Q: The target is DNA-directed RNA polymerase subunit Rpo5 from Thermoproteaceae: MSSGGRRRKTEERFRRILEHEYMPKAEIVPKEEVKEILRQLNAKVFQLPWIRASDPLARAIGAKPGNVIRIIRKSDTAGEFVTYRFVVPG

The starting antibody Fv, numbered sequentially along each chain: VH: EVQLVQSGAEVKKPGSSVKVSCKASGGTLSFTMFSWVRQAPGQGLEWMGGILAVLGLTNYAQKFQGRVTITADESTSTAYMELSSLRSEDTAVYYCARADLLEDPDLFDSWGQGTLVTVSS VL: NFMLTQPHSVSESPGKTVTISCTRSSGKFGGDGIYWYQQRPGSAPTTVIYRYDKLPSGVPDRFSGSIDSSSNSASLTISGLKTEDEADYYCQSDGGTVNNHVFGGGTKLTVL

The two are predicted to dock like this:
């Protein structure tokens, strides 16, 4: 059980700052799109970088083991780019 | 330890289709990749295709593209391979084999007992 | 797209050592490894070596695997041959995204 309201407000504000400042946009790739993405990457699904289902990003979008997620990142030097990850247990 | 049990032997006419089942039990099955590998009499092993059951994601060997269909029922841990337009050259033992994607996707760590399919007029 | 080539047959006397080669036709063996399977008549294959040189639990340590980068080949070596080693042996590797798995043509080992 959390203690006082001050602690909750501080945690809430810190969490929002982190979410705005560095947490990338992500979405679950529909199953029917996965095969085409893999074909374009010339890759098998398990060759994608992995992300655990417990990862805050995966949890935030409701991703489950077996999903493929699309991550859109912004870089100060490289601009915007899209990457994919395979969700695994853990 | 995973066990794979296949459906029984079949005798088929040319031009027909065959569907072989492979039921997995034991061990950890959640990220099982099923493969079908056939062996004609006196010949070597030949990969036909496979499926990652959790995604329903299939890949077929180029030689069999258009004639083979592989499916899986995740709720029963069962994979199926259907081969159509059968010819006498399709007479073979058909094995299912399993890889655990999270351990080693290239290691067939369990094999079914094989299903003899005989195609004769 | 590539092939794995094995000798069709090899034979050797009990107690001796045999080596079965597996040569890749194009491209280099990668970090994916080579896998070796033993198949006795009427039986499904079983693993004797995985990832080039690793031995599964229960397989005798007289089985070993190696790779020779200069000849682009892998080898299965069986020392102290026993009559029970008489079988067909297949190498296998990752085939990429078109044919996900490639098997060698197989080698019949006869123990005389």
């Amino acid at each position: 059980m959390s203690s006082g309201g001050r602690r909750r407000k501080t945690e809430e504000r810190f969490r929002r700052i982190l979410e705005h400042e560095y947490m990338p946009k992500a979405e679950i790739v529909p199953k029917e799109e996965v095969k085409e993405i893999l074909r374009q990457l010339n890759a098998k699904v398990f060759q994608l970088p992995w992300i655990r289902a417990s990862d805050p990003l995966a949890r935030a979008i409701g991703a489950k083991p077996g999903n493929v997620i699309r991550i859109i990142r912004k870089s100060d030097t490289a601009g915007e780019f899209v990457t994919y990850r395979f969700v695994v247990p853990g | 330890e995973v066990q794979l049990v296949q459906s029984g032997a079949e005798v088929k006419k040319p031009g027909s289709s065959v569907k072989v089942s492979c039921k997995a039990s034991g061990g950890t099955l959640s990220f099982t990749m099923f493969s079908w590998v056939r062996q004609a009499p006196g010949q070597g092993l030949e990969w036909m295709g496979g499926i990652l059951a959790v995604l329903g994601l299939t890949n077929y060997a180029q030689k069999f593209q258009g004639r083979v269909t592989i499916t899986a029922d995740e709720s029963t841990s069962t994979a199926y391979m259907e081969l159509s337009s059968l010819r006498s050259e399709d007479t073979a033992v058909y094995y299912c084999a399993r890889a655990d994607l999270l351990e080693d996707p290239d290691l067939f760590d369990s094999w079914g007992q094989g299903t003899l399919v005989t195609v004769s007029s | 797209n590539f092939m794995l080539t094995q000798p069709h047959s090899v034979s050797e006397s009990p107690g001796k050592t045999v080596t079965i080669s597996c040569t890749r036709s194009s491209g280099k063996f990668g970090g994916d490894g080579i896998y070796w399977y033993q198949q006795r008549p009427g039986s499904a294959p079983t693993t004797v070596i995985y990832r080039y040189d690793k031995l599964p639990s229960g397989v005798p340590d007289r089985f070993s695997g190696s790779i020779d980068s200069s000849s682009n080949s892998a080898s299965l070596t069986i020392s102290g041959l026993k009559t029970e080693d008489e079988a067909d042996y297949y190498c296998q590797s990752d085939g990429g995204t078109v044919n996900n798995h490639v098997f060698g043509g197989g080698t019949k080992l006869t123990v005389l």

A: All structures and binding outcomes here are computed predictions, not measurements.

Q: Do heavy-chain F31I and T58S with light-chain T97S improve affinity?

A: No, predicted affinity drops. Heavy-chain Phe31 covers target Pro65, Gly66, Phe86 and Pro89, while the smaller isoleucine keeps only Pro65 and Phe86. The serines lose hydrogen bonds to target Lys35 and Asn42. The starting design remains the parent, the best so far on which each trial builds.

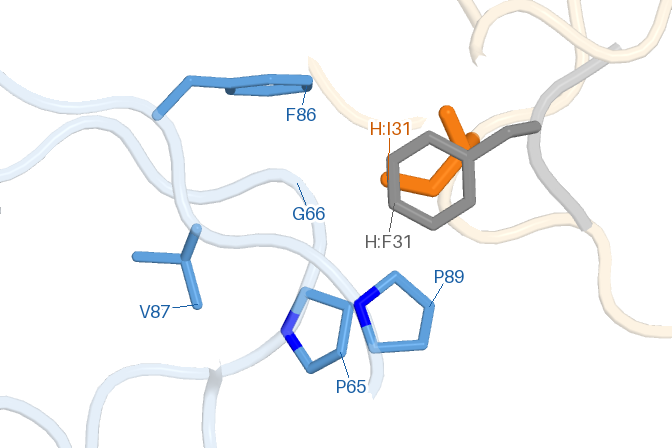
Heavy-chain F31I, old side chain gray and new orange, with target Pro65, Gly66, Phe86 and Pro89 in blue. Dashes in these pictures mark polar contacts in a single prediction; a bond that most other predictions lack is treated as absent in the text.

Q: Any binding penalty from heavy-chain L55Q and T58Y with light-chain N99D?

A: None; it's a predicted bonus, and this becomes the parent. Heavy-chain Tyr58 keeps the backbone hydrogen bond to target Lys35 and adds packing against it. Heavy-chain Gln55 loosens contact with target Lys31 and Gly66, and light-chain Asp99 makes no lasting contact. The tyrosine plausibly helps, but isn't tested alone.

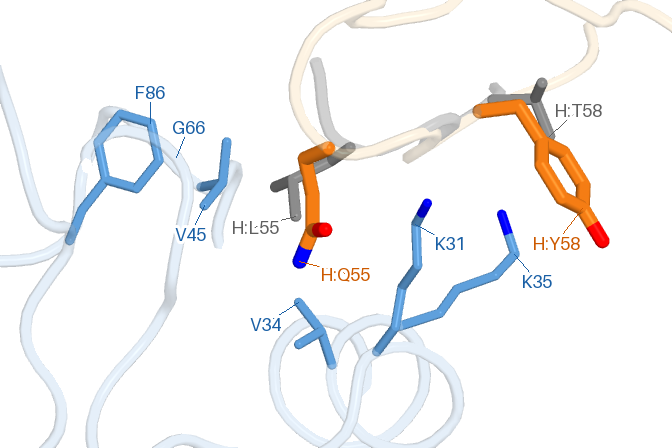
Heavy-chain L55Q and T58Y with target Lys31, Lys35 and Gly66.

Q: Evaluate heavy-chain M33I with light-chain G31S and G33D: better binder, worse, or equivalent?

A: Far worse, as predicted, with no reliable binding pose. Heavy-chain Met33 rests against target Phe46 in the parent. Neither glycine steadily touches the target, though replacing them could reshape their loop.

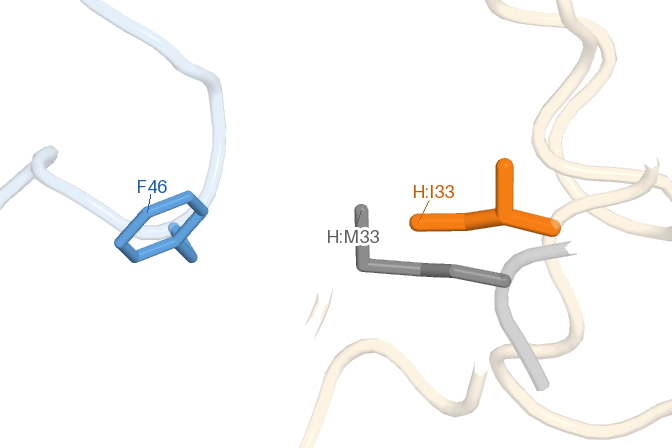
Heavy-chain M33I with target Phe46.

Q: Do heavy-chain L52R, L57D and Y58W improve affinity?

A: No, predicted affinity drops sharply, and the antibody's placement becomes uncertain. The parent's heavy-chain Leu57 nestles against target Lys35, Leu38 and Val45. Burying a charge on that largely nonpolar surface is probably costly, though any of these mutations could contribute.

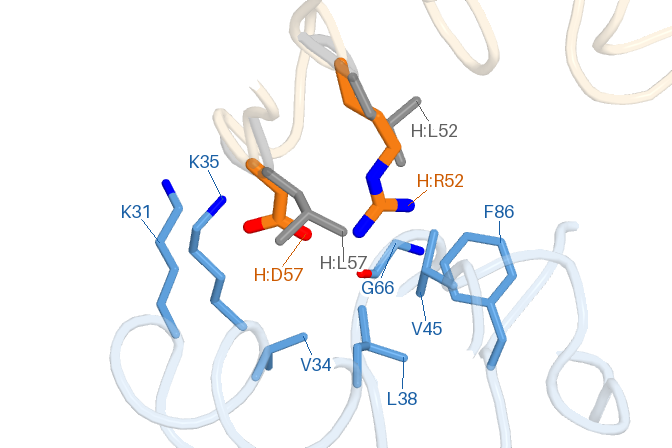
Heavy-chain L57D and L52R overlaid on the parent's pose, with target Lys35, Leu38 and Val45.

Q: Any penalty from heavy-chain F31K, N59Y and L101I?

A: Yes, a predicted penalty, and the pose shifts. Heavy-chain Lys31 leaves the nonpolar patch that phenylalanine covers, and heavy-chain Tyr59 loses asparagine's hydrogen bond to target Lys35. Heavy-chain Ile101 still meets target Phe46 and Phe86.

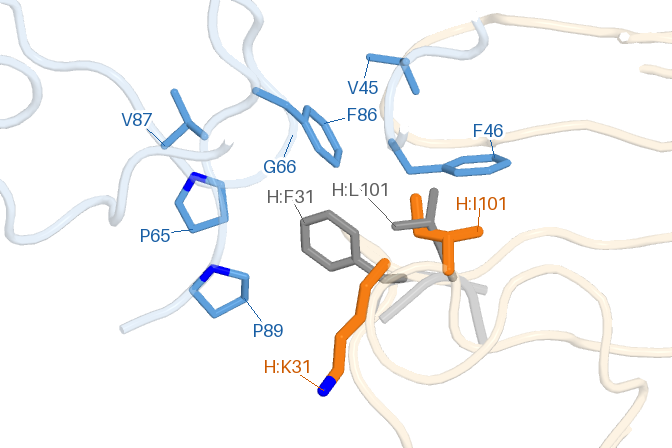
Heavy-chain F31K and L101I with target Phe46, Pro65 and Phe86.

Q: Evaluate heavy-chain Q55L alone: better, worse, or equivalent?

A: A worse predicted binder. Leucine presses against target Lys31 and Gly66, which glutamine only grazes, so the contacts don't explain the loss.

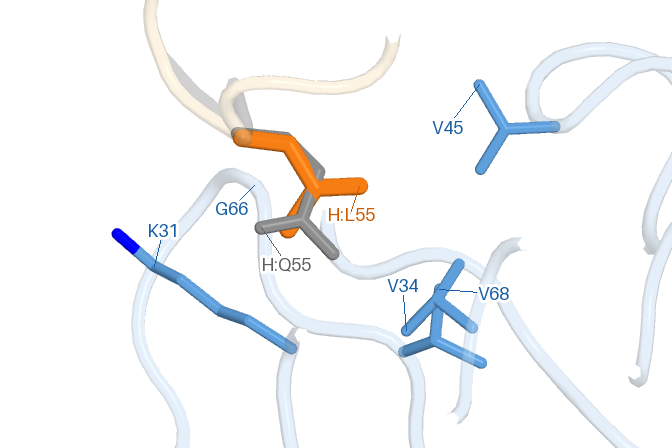
Heavy-chain Q55L with target Lys31, Val34 and Gly66.

Q: Does affinity improve with heavy-chain M33A and Q55L plus light-chain N100D?

A: No, modelled affinity drops. Alanine seems too short to replace methionine against target Phe46, and heavy-chain Leu101 loses target Phe86. Heavy-chain Leu55 meets target Val45 and Gly66, while light-chain position 100 still just brushes target Lys44.

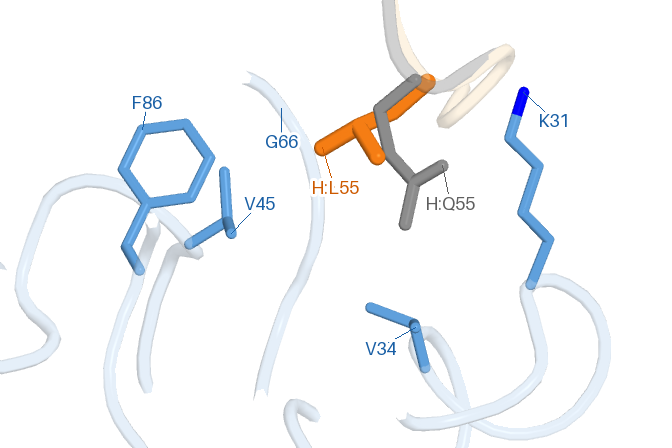
Heavy-chain Q55L with target Val45 and Gly66.

Q: Any penalty from light-chain D94I?

A: Yes, a large predicted penalty, with no dependable pose. Light-chain Asp94 forms a salt bridge with target Lys44, which isoleucine cannot do. Because the mutation stands alone, it suggests this charge pair is an anchor.

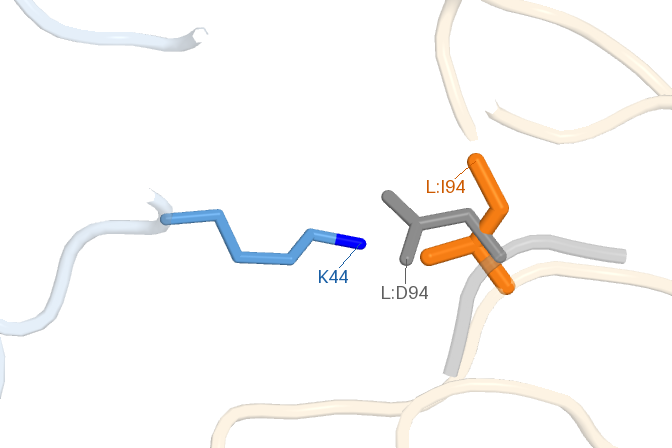
Light-chain D94I overlaid on the parent's pose, with target Lys44.

Q: Evaluate heavy-chain F31L and L102I with light-chain T97P: better, worse, or equivalent?

A: Worse, by prediction. Heavy-chain Leu31 misses target Gly66, and proline, lacking threonine's hydroxyl, loses the hydrogen bond to target Asn42. Heavy-chain Ile102 retains target Trp50, Val88 and Pro89.

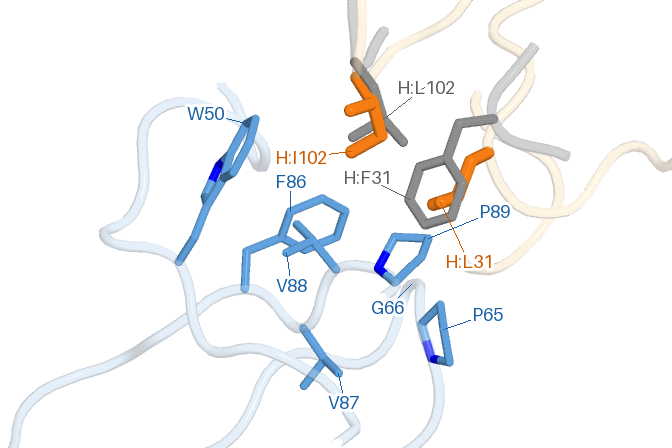
Heavy-chain F31L and L102I with target Trp50, Gly66 and Pro89.

Q: Do heavy-chain P105V and D106E with light-chain G96W improve affinity?

A: No, computed affinity falls steeply, and no convincing pose emerges. In the parent, heavy-chain Pro105 lies against target Phe46, while heavy-chain Asp106 and light-chain Gly96 skim target Lys44. Tryptophan may crowd that lysine, but its effect isn't isolated.

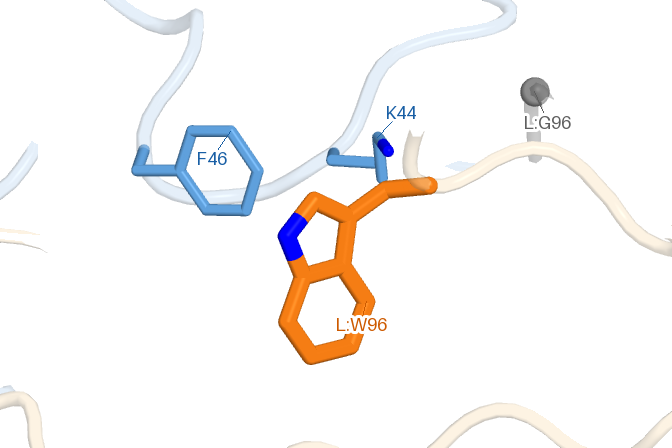
Light-chain G96W overlaid on the parent's pose, with target Lys44 and Phe46.

Q: Any penalty from heavy-chain Q55L and L101I with light-chain G31S?

A: None; predicted binding improves, making this the parent. Heavy-chain Leu55 settles against target Lys31, Val45 and Gly66, heavy-chain Ile101 keeps target Phe46 and Phe86, and light-chain Ser31 has no stable contact. Since Q55L alone hurts, the gain presumably involves its companions, but the contacts don't show how.

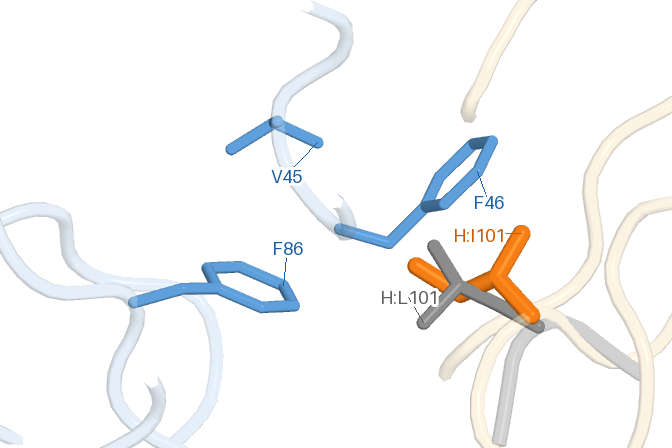
Heavy-chain L101I with target Phe46 and Phe86.

Q: Evaluate heavy-chain I101F with light-chain D94Y and G96W: better, worse, or equivalent?

A: A far worse predicted binder, without a trustworthy pose. The parent holds target Lys44 through light-chain Asp94's charge and a backbone hydrogen bond from light-chain Gly96. These mutations remove the charge and may overfill the space there and beside target Phe46 and Phe86.

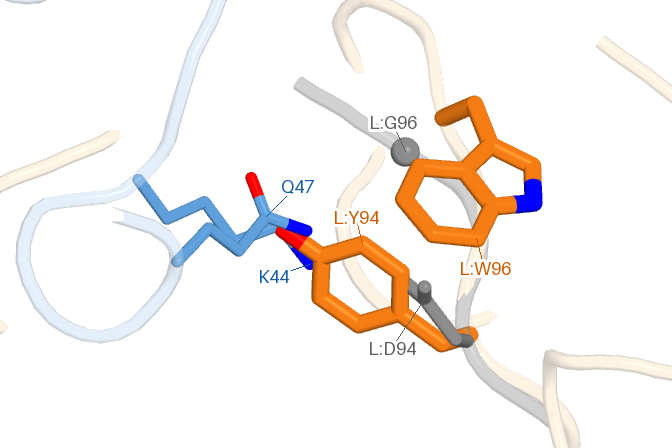
Light-chain G96W and D94Y overlaid on the parent's pose, with target Lys44 and Gln47.

Q: Does heavy-chain G56D improve affinity?

A: Yes, predicted affinity improves, and the mutation joins the parent. Neither glycine nor aspartate at this CDR-H2 position steadily touches the target, so direct contacts offer no explanation. Loop shape or longer-range electrostatics might be responsible.

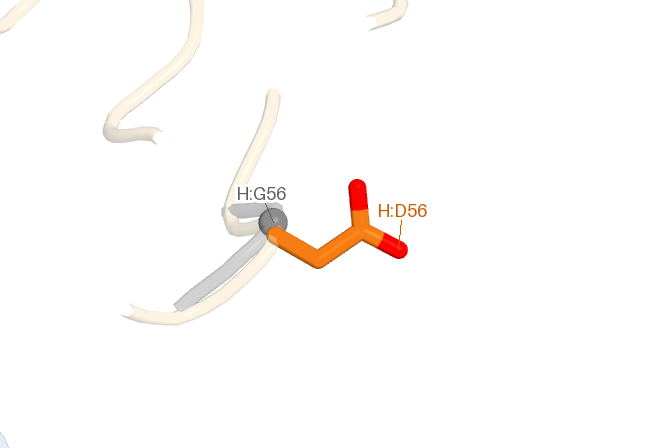
Heavy-chain G56D, with no target residue close enough to draw.

Q: Any penalty from light-chain K28S, D94I and G96D?

A: Yes, a modelled penalty. The salt bridge and backbone hydrogen bond to target Lys44 disappear, as does light-chain Thr97's hold on target Asn42. Light-chain position 28 stays off the interface. Why the loss is milder than with D94I alone is unclear, and the parents differ.

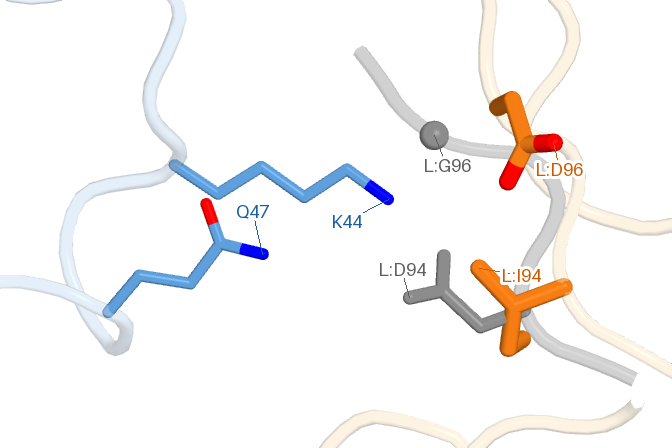
Light-chain D94I and G96D with target Lys44 and Gln47.

Q: Evaluate heavy-chain F31Y and L52I with light-chain N100D: better, worse, or equivalent?

A: Far worse in the prediction. Heavy-chain Tyr31 loses target Gly66 and Phe86, perhaps because its hydroxyl suits the patch poorly, while heavy-chain position 52 stays marginal. Light-chain Asp100 only grazes target Lys44, where asparagine packs, and light-chain hydrogen bonds to target Lys44 and Asn42 vanish.

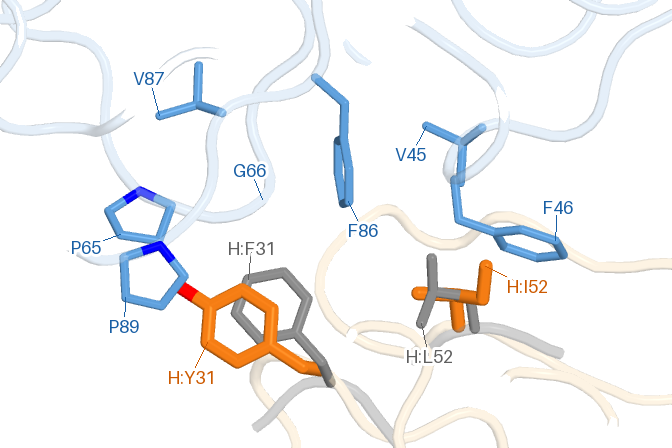
Heavy-chain F31Y and L52I with target Val45, Gly66 and Phe86.

Q: Do heavy-chain L57I and E103G with light-chain I34V improve affinity?

A: No, predicted affinity drops. Heavy-chain Ile57 loses leucine's close fit against target Lys35, Leu38 and Val45, suggesting that side-chain branching matters here. The other mutated positions make no regular contact, though indirect effects are possible.

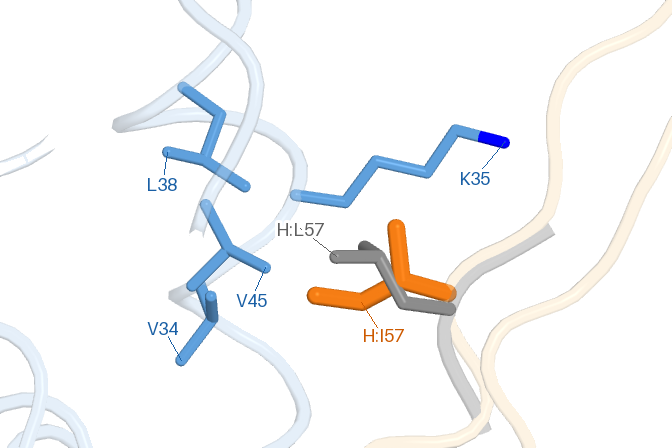
Heavy-chain L57I with target Lys35, Leu38 and Val45.

Q: Which design is best overall?

A: The one carrying heavy-chain G56D, T58Y and L101I with light-chain G31S and N99D, with heavy-chain position 55 back to leucine. It is predicted to bind far better than the start: VH: EVQLVQSGAEVKKPGSSVKVSCKASGGTLSFTMFSWVRQAPGQGLEWMGGILAVLDLYNYAQKFQGRVTITADESTSTAYMELSSLRSEDTAVYYCARADILEDPDLFDSWGQGTLVTVSS VL: NFMLTQPHSVSESPGKTVTISCTRSSGKFGSDGIYWYQQRPGSAPTTVIYRYDKLPSGVPDRFSGSIDSSSNSASLTISGLKTEDEADYYCQSDGGTVDNHVFGGGTKLTVL

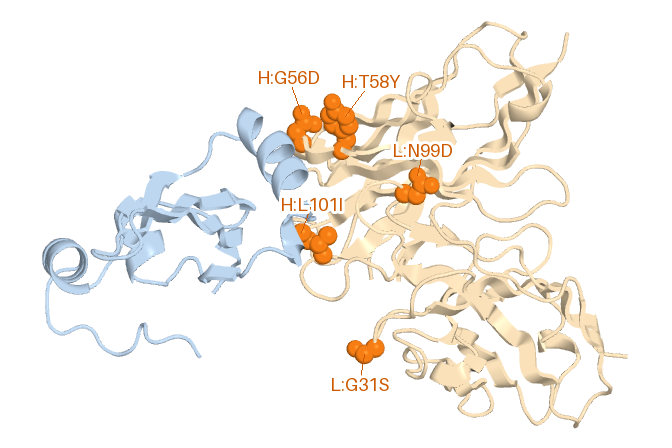
The final complex, target pale blue and binder pale orange, with side chains that differ from the start as orange spheres.

Q: What does this target want from a binder?

A: The predictions favor closely fitted nonpolar side chains on the heavy chain: Phe31 on target Pro65, Gly66, Phe86 and Pro89; Met33, Ile101 and Pro105 around target Phe46; Leu102 on target Trp50; and Leu57 on target Leu38 and Val45. They also favor heavy-chain Asp56 and, as part of a combination, Tyr58 against target Lys35.

On the light chain they favor polar partners, above all Asp94 for target Lys44, supported by Gly96 and Asn100, with Thr97 hydrogen-bonding to target Asn42.

They disfavor removing that acid. With less certainty, because those mutations come in groups, they also disfavor bulky rings beside target Lys44 and charged, shortened or reshaped side chains at heavy-chain positions 31, 33 and 57.